Mutating a nanobody against PTS transporter subunit EIIB

A methionine, with its long, flexible, hydrophobic side chain, sits in a loop at the site where a nanobody meets our target, the PTS transporter subunit EIIB from Bacillales. All structures and binding outcomes here are computer predictions, not measurements.

Target sequence: KKGGTASSEQPKSTVNEYDDKAAYYLKGLGSKENIKDVTNCTTRLRLTVNDESKVQDSSYFTHNQMAHGLVKSGKSVQVVVGMSVSQVREAFEHLVYEEER

Starting nanobody: EVQLVESGGGLVQPGGSLRLSCAASGFTIRGYLMAWFRQAPGKEREFVAESLSPDSINYGASVVGRFTMSRDDSKNTVYLQMNSLRAEDTAVYYCAAAYIGDDEDGPVYWGQGTLVTVSS

Folding the sequences together gives this model.
Amino acid sequence: KKGGTASSEQPKSTVNEYDDKAAYYLKGLGSKENIKDVTNCTTRLRLTVNDESKVQDSSYFTHNQMAHGLVKSGKSVQVVVGMSVSQVREAFEHLVYEEER
Amino acid sequence: EVQLVESGGGLVQPGGSLRLSCAASGFTIRGYLMAWFRQAPGKEREFVAESLSPDSINYGASVVGRFTMSRDDSKNTVYLQMNSLRAEDTAVYYCAAAYIGDDEDGPVYWGQGTLVTVSS
């Protein structure tokens, strides 16, 4: 397959909902610089953040049914995504760990 | 033994409707996140809908407005009403269950799937 990675801007993607959720969560978690670690379990994105004061309240995450909830204990944060969490984590890790330069 | 058994699949014309059922045994669905996924040939499994309670239901973007998920906890069964079916809805539809709020590393239970074919 040709390396079609040359596209400079996002076309309308068939996985927009996962990208949209990942971007929304990342903003609410204090942007990529605030993310120390990310993993997931069955329904939850599990994160460790550097500065817990940058993490928005549960209402931000449940707005427009973006997530089922948020659990926060110090620097440990869980976003209750639901059954699509694996696809959302993939999109999330792309935003956090991959450089587009 | 935990089982999820889907039924209701079949051949339907575009614009038609089907209703899928998923009967659970070996556990009570009350308190579980119940979900529908689908997988078309050569494609990745796609989220369709999920329900944590009768009042908490989320849909995938490709089906919102056309599909309706419901659950009857007293019958230990979930449903997927599929309306305005299109050729791209052709897939094997899977029922899934996962417990939320406790050990999130527990297994997802899956059914064997039921085939839906949308073709004229």

Numbering is sequential along each chain and follows no antibody scheme. The methionine is the target's Met83, which initially touches the binder's Leu33, Ala35 and Phe37. Each trial mutates the best binder so far, called the parent, and is judged against it.

The first trial combines E50P in CDR2 with I100Y in CDR3. Glu50 hydrogen-bonds to the target's His68 and Met83 backbone and rests against Gly82, while Ile100 touches target Val80. The pair likely disfavors complex formation strongly. No reliable pose emerges. Proline cannot reproduce glutamate's hydrogen bonds, a plausible cause, though either mutation could contribute.

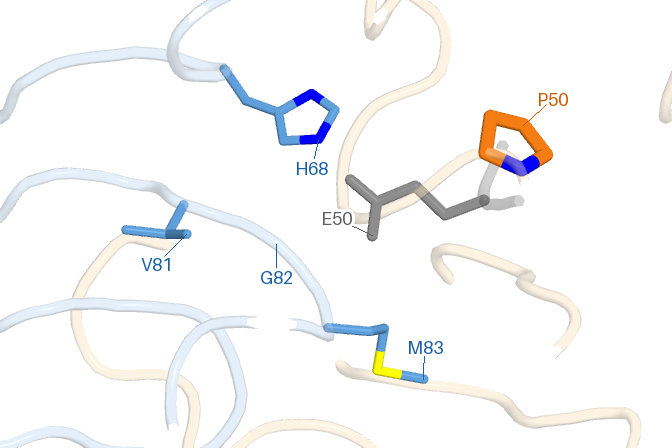
E50P laid onto the parent's pose near target His68, Gly82 and Met83, with the old side chain gray, the new one orange and target residues blue. Only one of the repeated predictions is pictured each time, with dashes for its possible hydrogen bonds; only those that persist from model to model count as bonds in the text.

Next comes L33D in CDR1, where leucine lies against the target's Gly82 and Met83. Once it is made, the predicted interaction is essentially preserved. Asp33 touches Met83 and hydrogen-bonds to its backbone. The pose shifts, and binder Glu50 trades its bond to target His68 for bonds to Ser84, so gains and losses may cancel. Leucine stays.

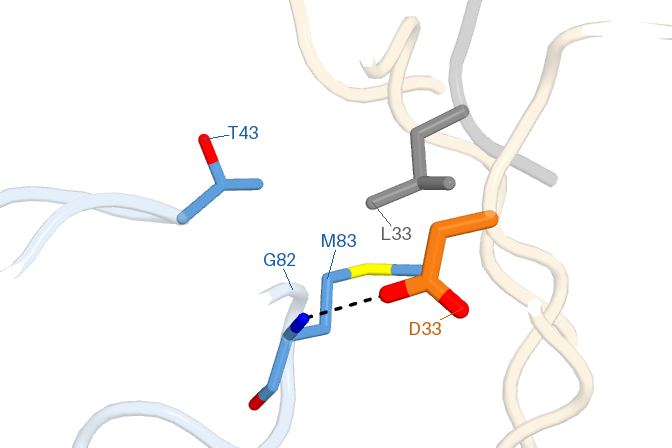
L33D beside target Thr43, Gly82 and Met83.

G106P replaces a CDR3 glycine that only grazes the target's Thr42. Variant and parent are predicted to bind about equally. Proline is just as peripheral, though binder Asp105 gains a hydrogen bond to the Thr42 backbone. The loop seems to tolerate stiffening here without benefit, and glycine remains.

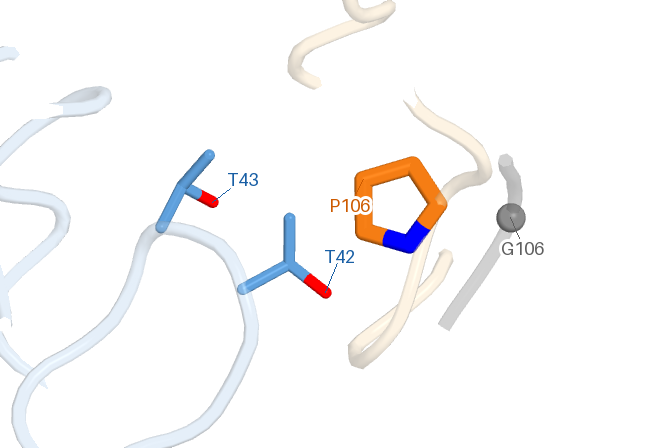
G106P near target Thr42 and Thr43, with the old binder laid onto the new pose.

A35P alters a CDR1 alanine touching the target's Met83. Given this mutation, the variant is expected to roughly equal the parent. Proline keeps the contact, suggesting that either small nonpolar residue serves. The binder gains contacts with target His68 and loses one with Ser84, and the parent stands.

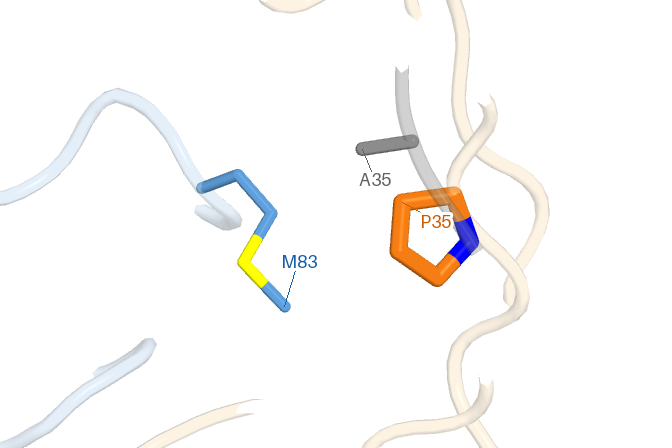
A35P against target Met83.

We then try N58H in CDR2 with D102P in CDR3. Asn58 skims the target's Gln65 and His68, and Asp102 has no lasting contact. Modelled binding rises, and the variant becomes the parent. His58 lies against target Gln65, Ala67 and His68 and hydrogen-bonds to the Gln65 backbone, while the Pro102 backbone bonds to target Arg44. Histidine's polar ring may fill its site better and proline may steady the loop, but their shares cannot be separated.

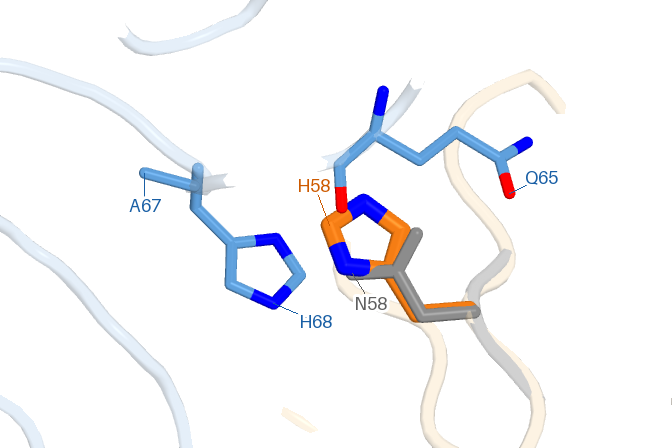
N58H near target Gln65, Ala67 and His68, with the old binder laid onto the new pose.

H58N gives up that histidine ring and its contacts, and G101P accompanies it, replacing a glycine whose backbone bonds to the target's Arg44. The variant's affinity probably sinks below the parent's. Asn58 makes only glancing contact, and although Pro101 keeps the Arg44 bond, the pose shifts and binder Asp103 loses its backbone bond to target Arg46. This fits a useful role for histidine, though the proline may also cost something.

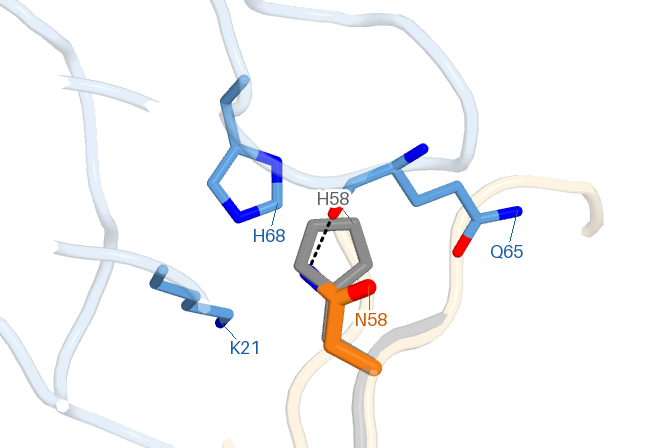
H58N near target Lys21, Gln65 and His68, with the old binder laid onto the new pose.

A98V and I100F both lie in CDR3. Ala98 brushes the target's Thr42 and Met83, and Ile100 now touches Thr43. Together they likely favor complex formation, and both are carried forward. Val98 nestles against target Thr42, Thr43 and Met83, while Phe100 meets Arg44 and Val80. Binder Ser56 and His58 also gain hydrogen bonds to target His68. The larger hydrophobic side chains plausibly fill spare room, with the ring suiting both valine and the flat end of arginine.

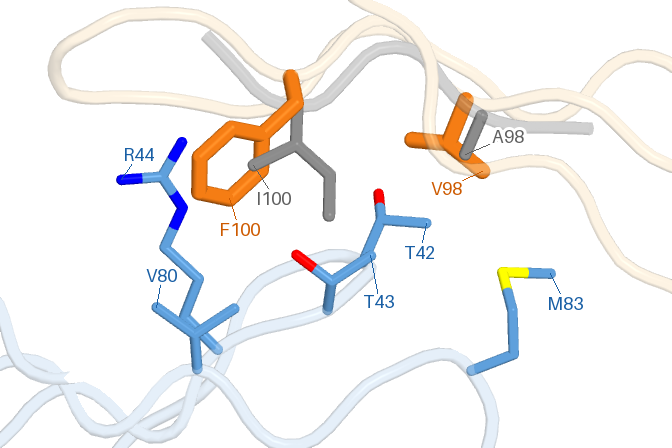
I100F and A98V among target Thr42, Thr43, Arg44, Val80 and Met83.

F100Y adds a hydroxyl to the ring touching the target's Arg44 and Val80. With it, the modelled interaction is about as strong as before. Tyrosine keeps both contacts, while binder Asp103 loses a bond to target Gln78. The hydroxyl apparently adds nothing, so phenylalanine stays. Its tolerance here hints that E50P was the main problem in the first trial.

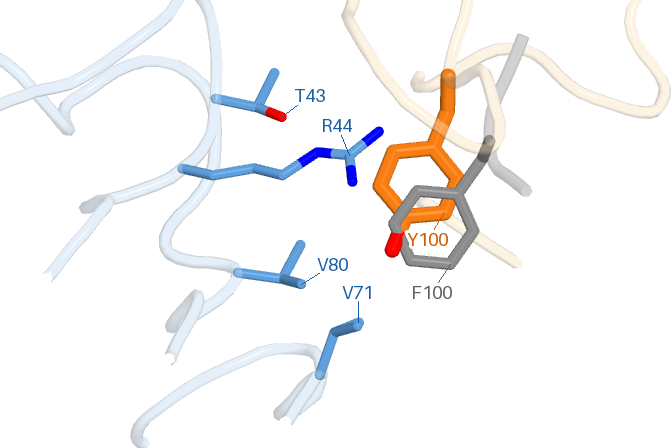
F100Y near target Thr43, Arg44 and Val80.

S56T and H58Y change CDR2 residues that both hydrogen-bond to the target's His68, with His58 also bonding to the Gln65 backbone. Against the parent, the variant is predicted to bind much more weakly. Thr56 hardly reaches His68. Tyr58 covers the same residues as histidine and bonds to the target's Ala67 backbone, but the original hydrogen bonds are gone. Precise placement of polar atoms may matter more here than simply having a ring.

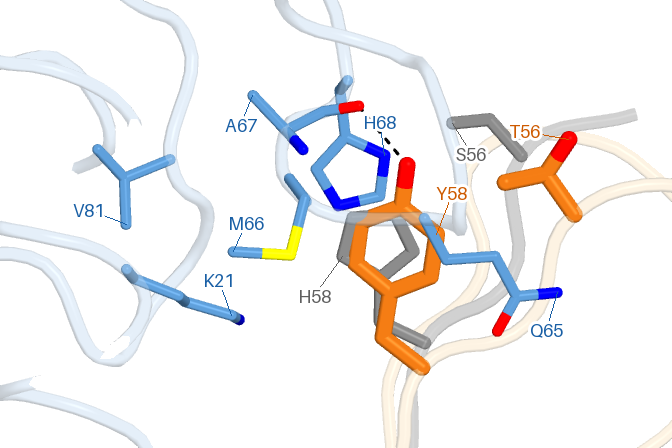
H58Y and S56T near target Gln65, Ala67 and His68.

P102G comes with D103S. Pro102 now only brushes the target's Arg44, while Asp103 forms a salt bridge and a backbone bond with Arg46 and hydrogen-bonds to Gln78. The variant is expected to fall short of the parent. Ser103 retains only the backbone bond, and Gly102 takes over a backbone bond to Arg44 from binder Gly101. Lost charge pairing and a floppier loop are both plausible costs.

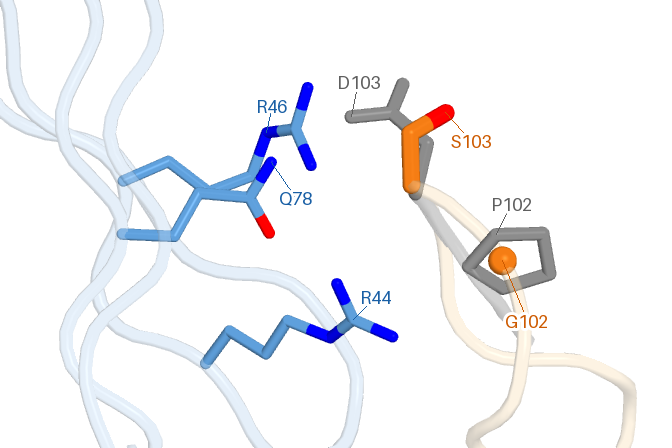
D103S and P102G near target Arg44, Arg46 and Gln78.

D105N removes a charge with little change in shape. Asp105 lies along the target's Cys41, Thr42 and Thr43, hydrogen-bonds to both threonine backbones and the Thr43 side chain, and forms a salt bridge with Arg44. Binding drops, according to the model. Asn105 keeps only the Cys41 contact. As the sole mutation, it points to a need for a carboxylate, which can accept several hydrogen bonds while pairing with arginine.

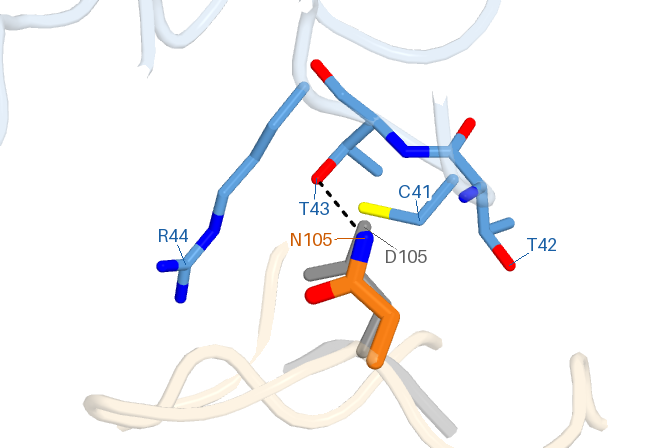
D105N beside target Cys41, Thr42, Thr43 and Arg44.

G106K returns to the glycine at the edge of the target's Thr42. This variant's affinity probably falls below the parent's. Lys106 gains a backbone bond to Thr42, but binder Val98 loses contact with target Thr43 and Met83, and Asp103 loses its backbone bond to target Arg46. Since proline was tolerated in an earlier parent, lysine's length or charge may be what unsettles the loop.

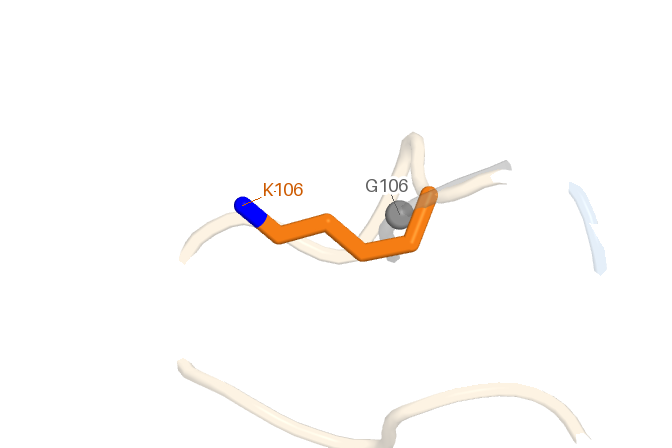
G106K, with no target residue close enough to be drawn.

L52V is paired with E104L. Leu52 rests against the target's His68, and Glu104 sits at the fringe of Arg44 and Arg46. The pair likely disfavors complex formation by a wide margin. Val52 still touches His68 and Leu104 remains peripheral, so the contacts do not explain the drop. Removing a negative charge near the arginines is one possibility.

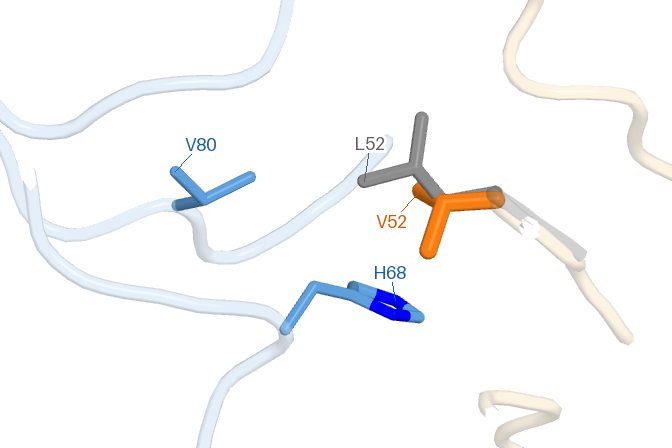
L52V near target His68 and Val80.

H58T tests on its own the histidine that spans the target's Gln65, Ala67 and His68. Once it is made, the predicted interaction is severely undermined. Thr58 merely grazes target Lys21, and binder Glu50 and Ser56 lose contacts with His68. Threonine seems too short to bridge this patch, and the histidine may also help position its neighbors.

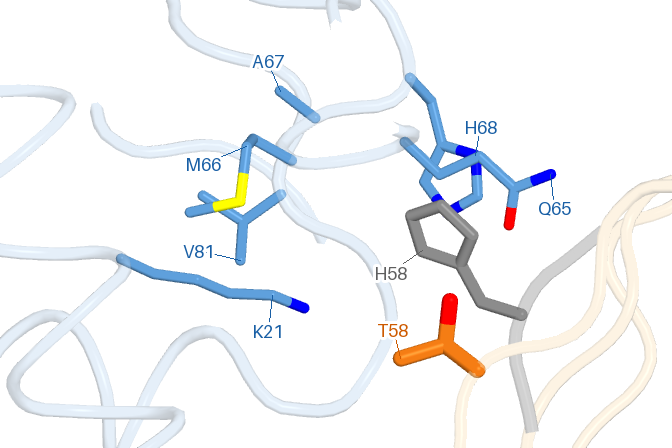
H58T near target Lys21, Gln65, Ala67 and His68.

V98E and F100L replace the valine touching the target's Thr42, Thr43 and Met83 and the ring touching Arg44 and Val80. Compared with the parent, the variant is computed to bind far more weakly. Glu98 retains only Thr42, and Leu100 meets target Thr43 and His68 instead of the ring's partners. A charge beside methionine and the loss of an aromatic face could each be costly.

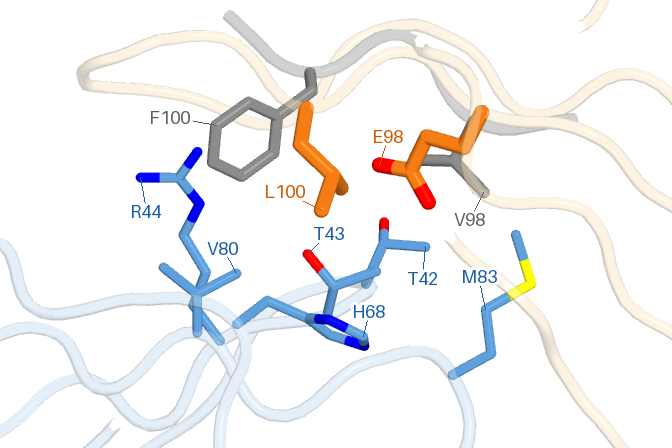
F100L and V98E near target Thr42, Thr43, Arg44, His68, Val80 and Met83.

G31N changes a CDR1 glycine with no persistent target contact. Given this mutation, the variant is expected to surpass the parent, and it takes the parent's place. Asn31 makes no persistent contact either, so the interface offers no explanation. An indirect effect on loop shape is possible.

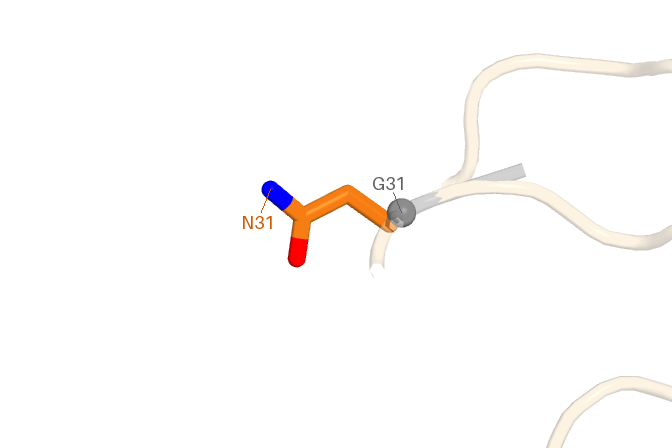
G31N, with no target residue near enough to be drawn.

We next try R30S with V108I. Arg30 has no stable target contact, and Val108 touches the target's Met83. Modelled binding holds about steady. Ser30 also stays clear, while Ile108 keeps Met83 and reaches target Thr42. Either branched hydrophobic residue appears adequate, and neither mutation is kept.

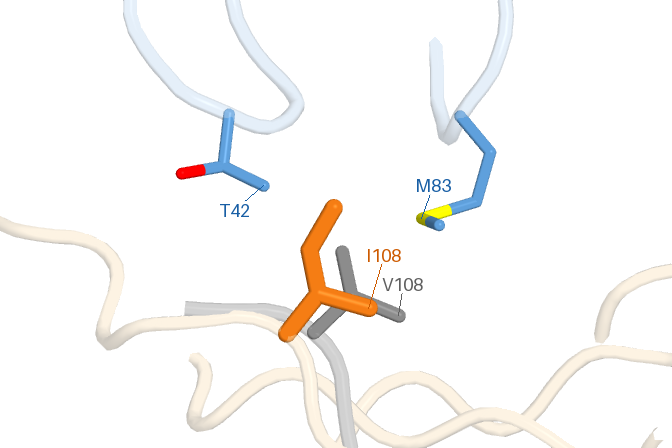
V108I beside target Thr42 and Met83.

F100W and P102L enlarge the ring against the target's Arg44 and Val80 and replace the proline that skims Arg44. The variant's affinity probably sinks far below the parent's. Trp100 keeps the same partners and Leu102 makes a backbone bond to Arg44, so the contacts leave the loss unexplained. Tryptophan may be too bulky, or the loop may miss proline's rigidity.

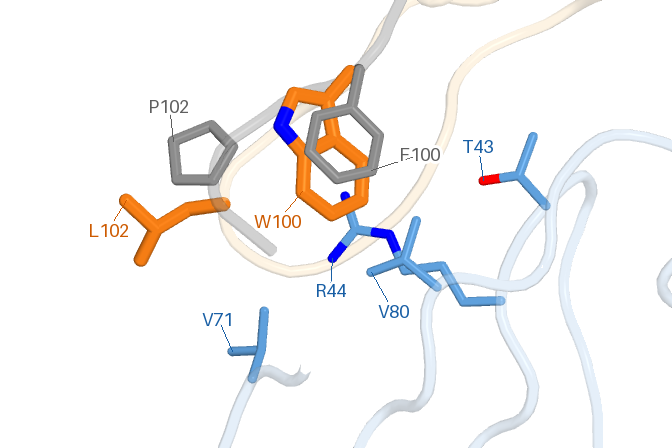
F100W and P102L near target Thr43, Arg44 and Val80.

I57G removes a CDR2 side chain that only lightly touches the target's Gln65 and His68. It likely disfavors complex formation. Gly57 still brushes Gln65, but the flanking Ser56 and His58 both lose their hydrogen bonds to target His68. Isoleucine may help by holding this stretch in shape.

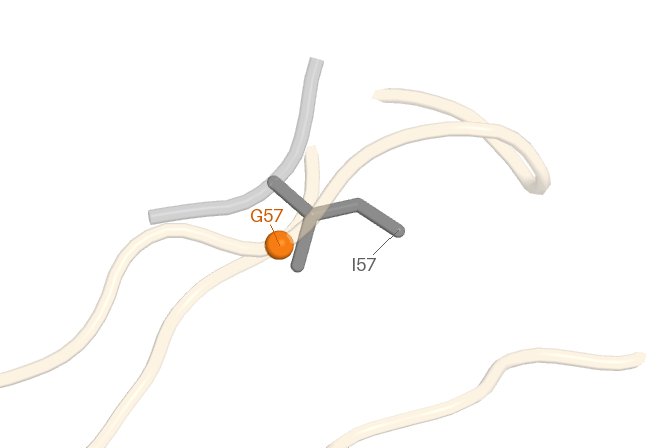
I57G, with no target residue close enough to be drawn.

The best design overall carries G31N, N58H, A98V, I100F and D102P. It is predicted to bind far better than the starting nanobody, with a confidently modelled interface.

Final nanobody: EVQLVESGGGLVQPGGSLRLSCAASGFTIRNYLMAWFRQAPGKEREFVAESLSPDSIHYGASVVGRFTMSRDDSKNTVYLQMNSLRAEDTAVYYCAAVYFGPDEDGPVYWGQGTLVTVSS

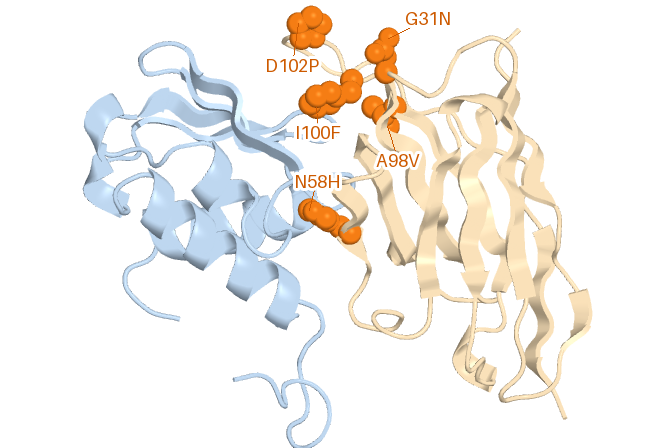
The final complex, with the target pale blue, the binder pale orange and side chains that differ from the start as orange spheres.

For this target, the predictions favor a hydrophobic surround for Met83, supplied by the binder's Leu33, Phe37, Val98, Val108 and Trp110. Around the target's His68, they favor hydrogen bonds from Glu50, Ser56 and especially His58, with Leu52 alongside and Ile57 as a likely support. Along the target's Cys41 to Arg46, they favor an acidic CDR3, most clearly Asp105 and probably Asp103, with phenylalanine or tyrosine at binder position 100 against target Arg44 and Val80. Pro102 may steady that loop, and Asn31 helps for reasons unknown.

The predictions argue against replacing the binder's His58, neutralizing Asp105, or placing glycine at 57 or lysine at 106. Proline at 50, a charge at 98, leucine or tryptophan at 100 and loss of the acid at 104 also look risky, though each was tested only alongside another mutation.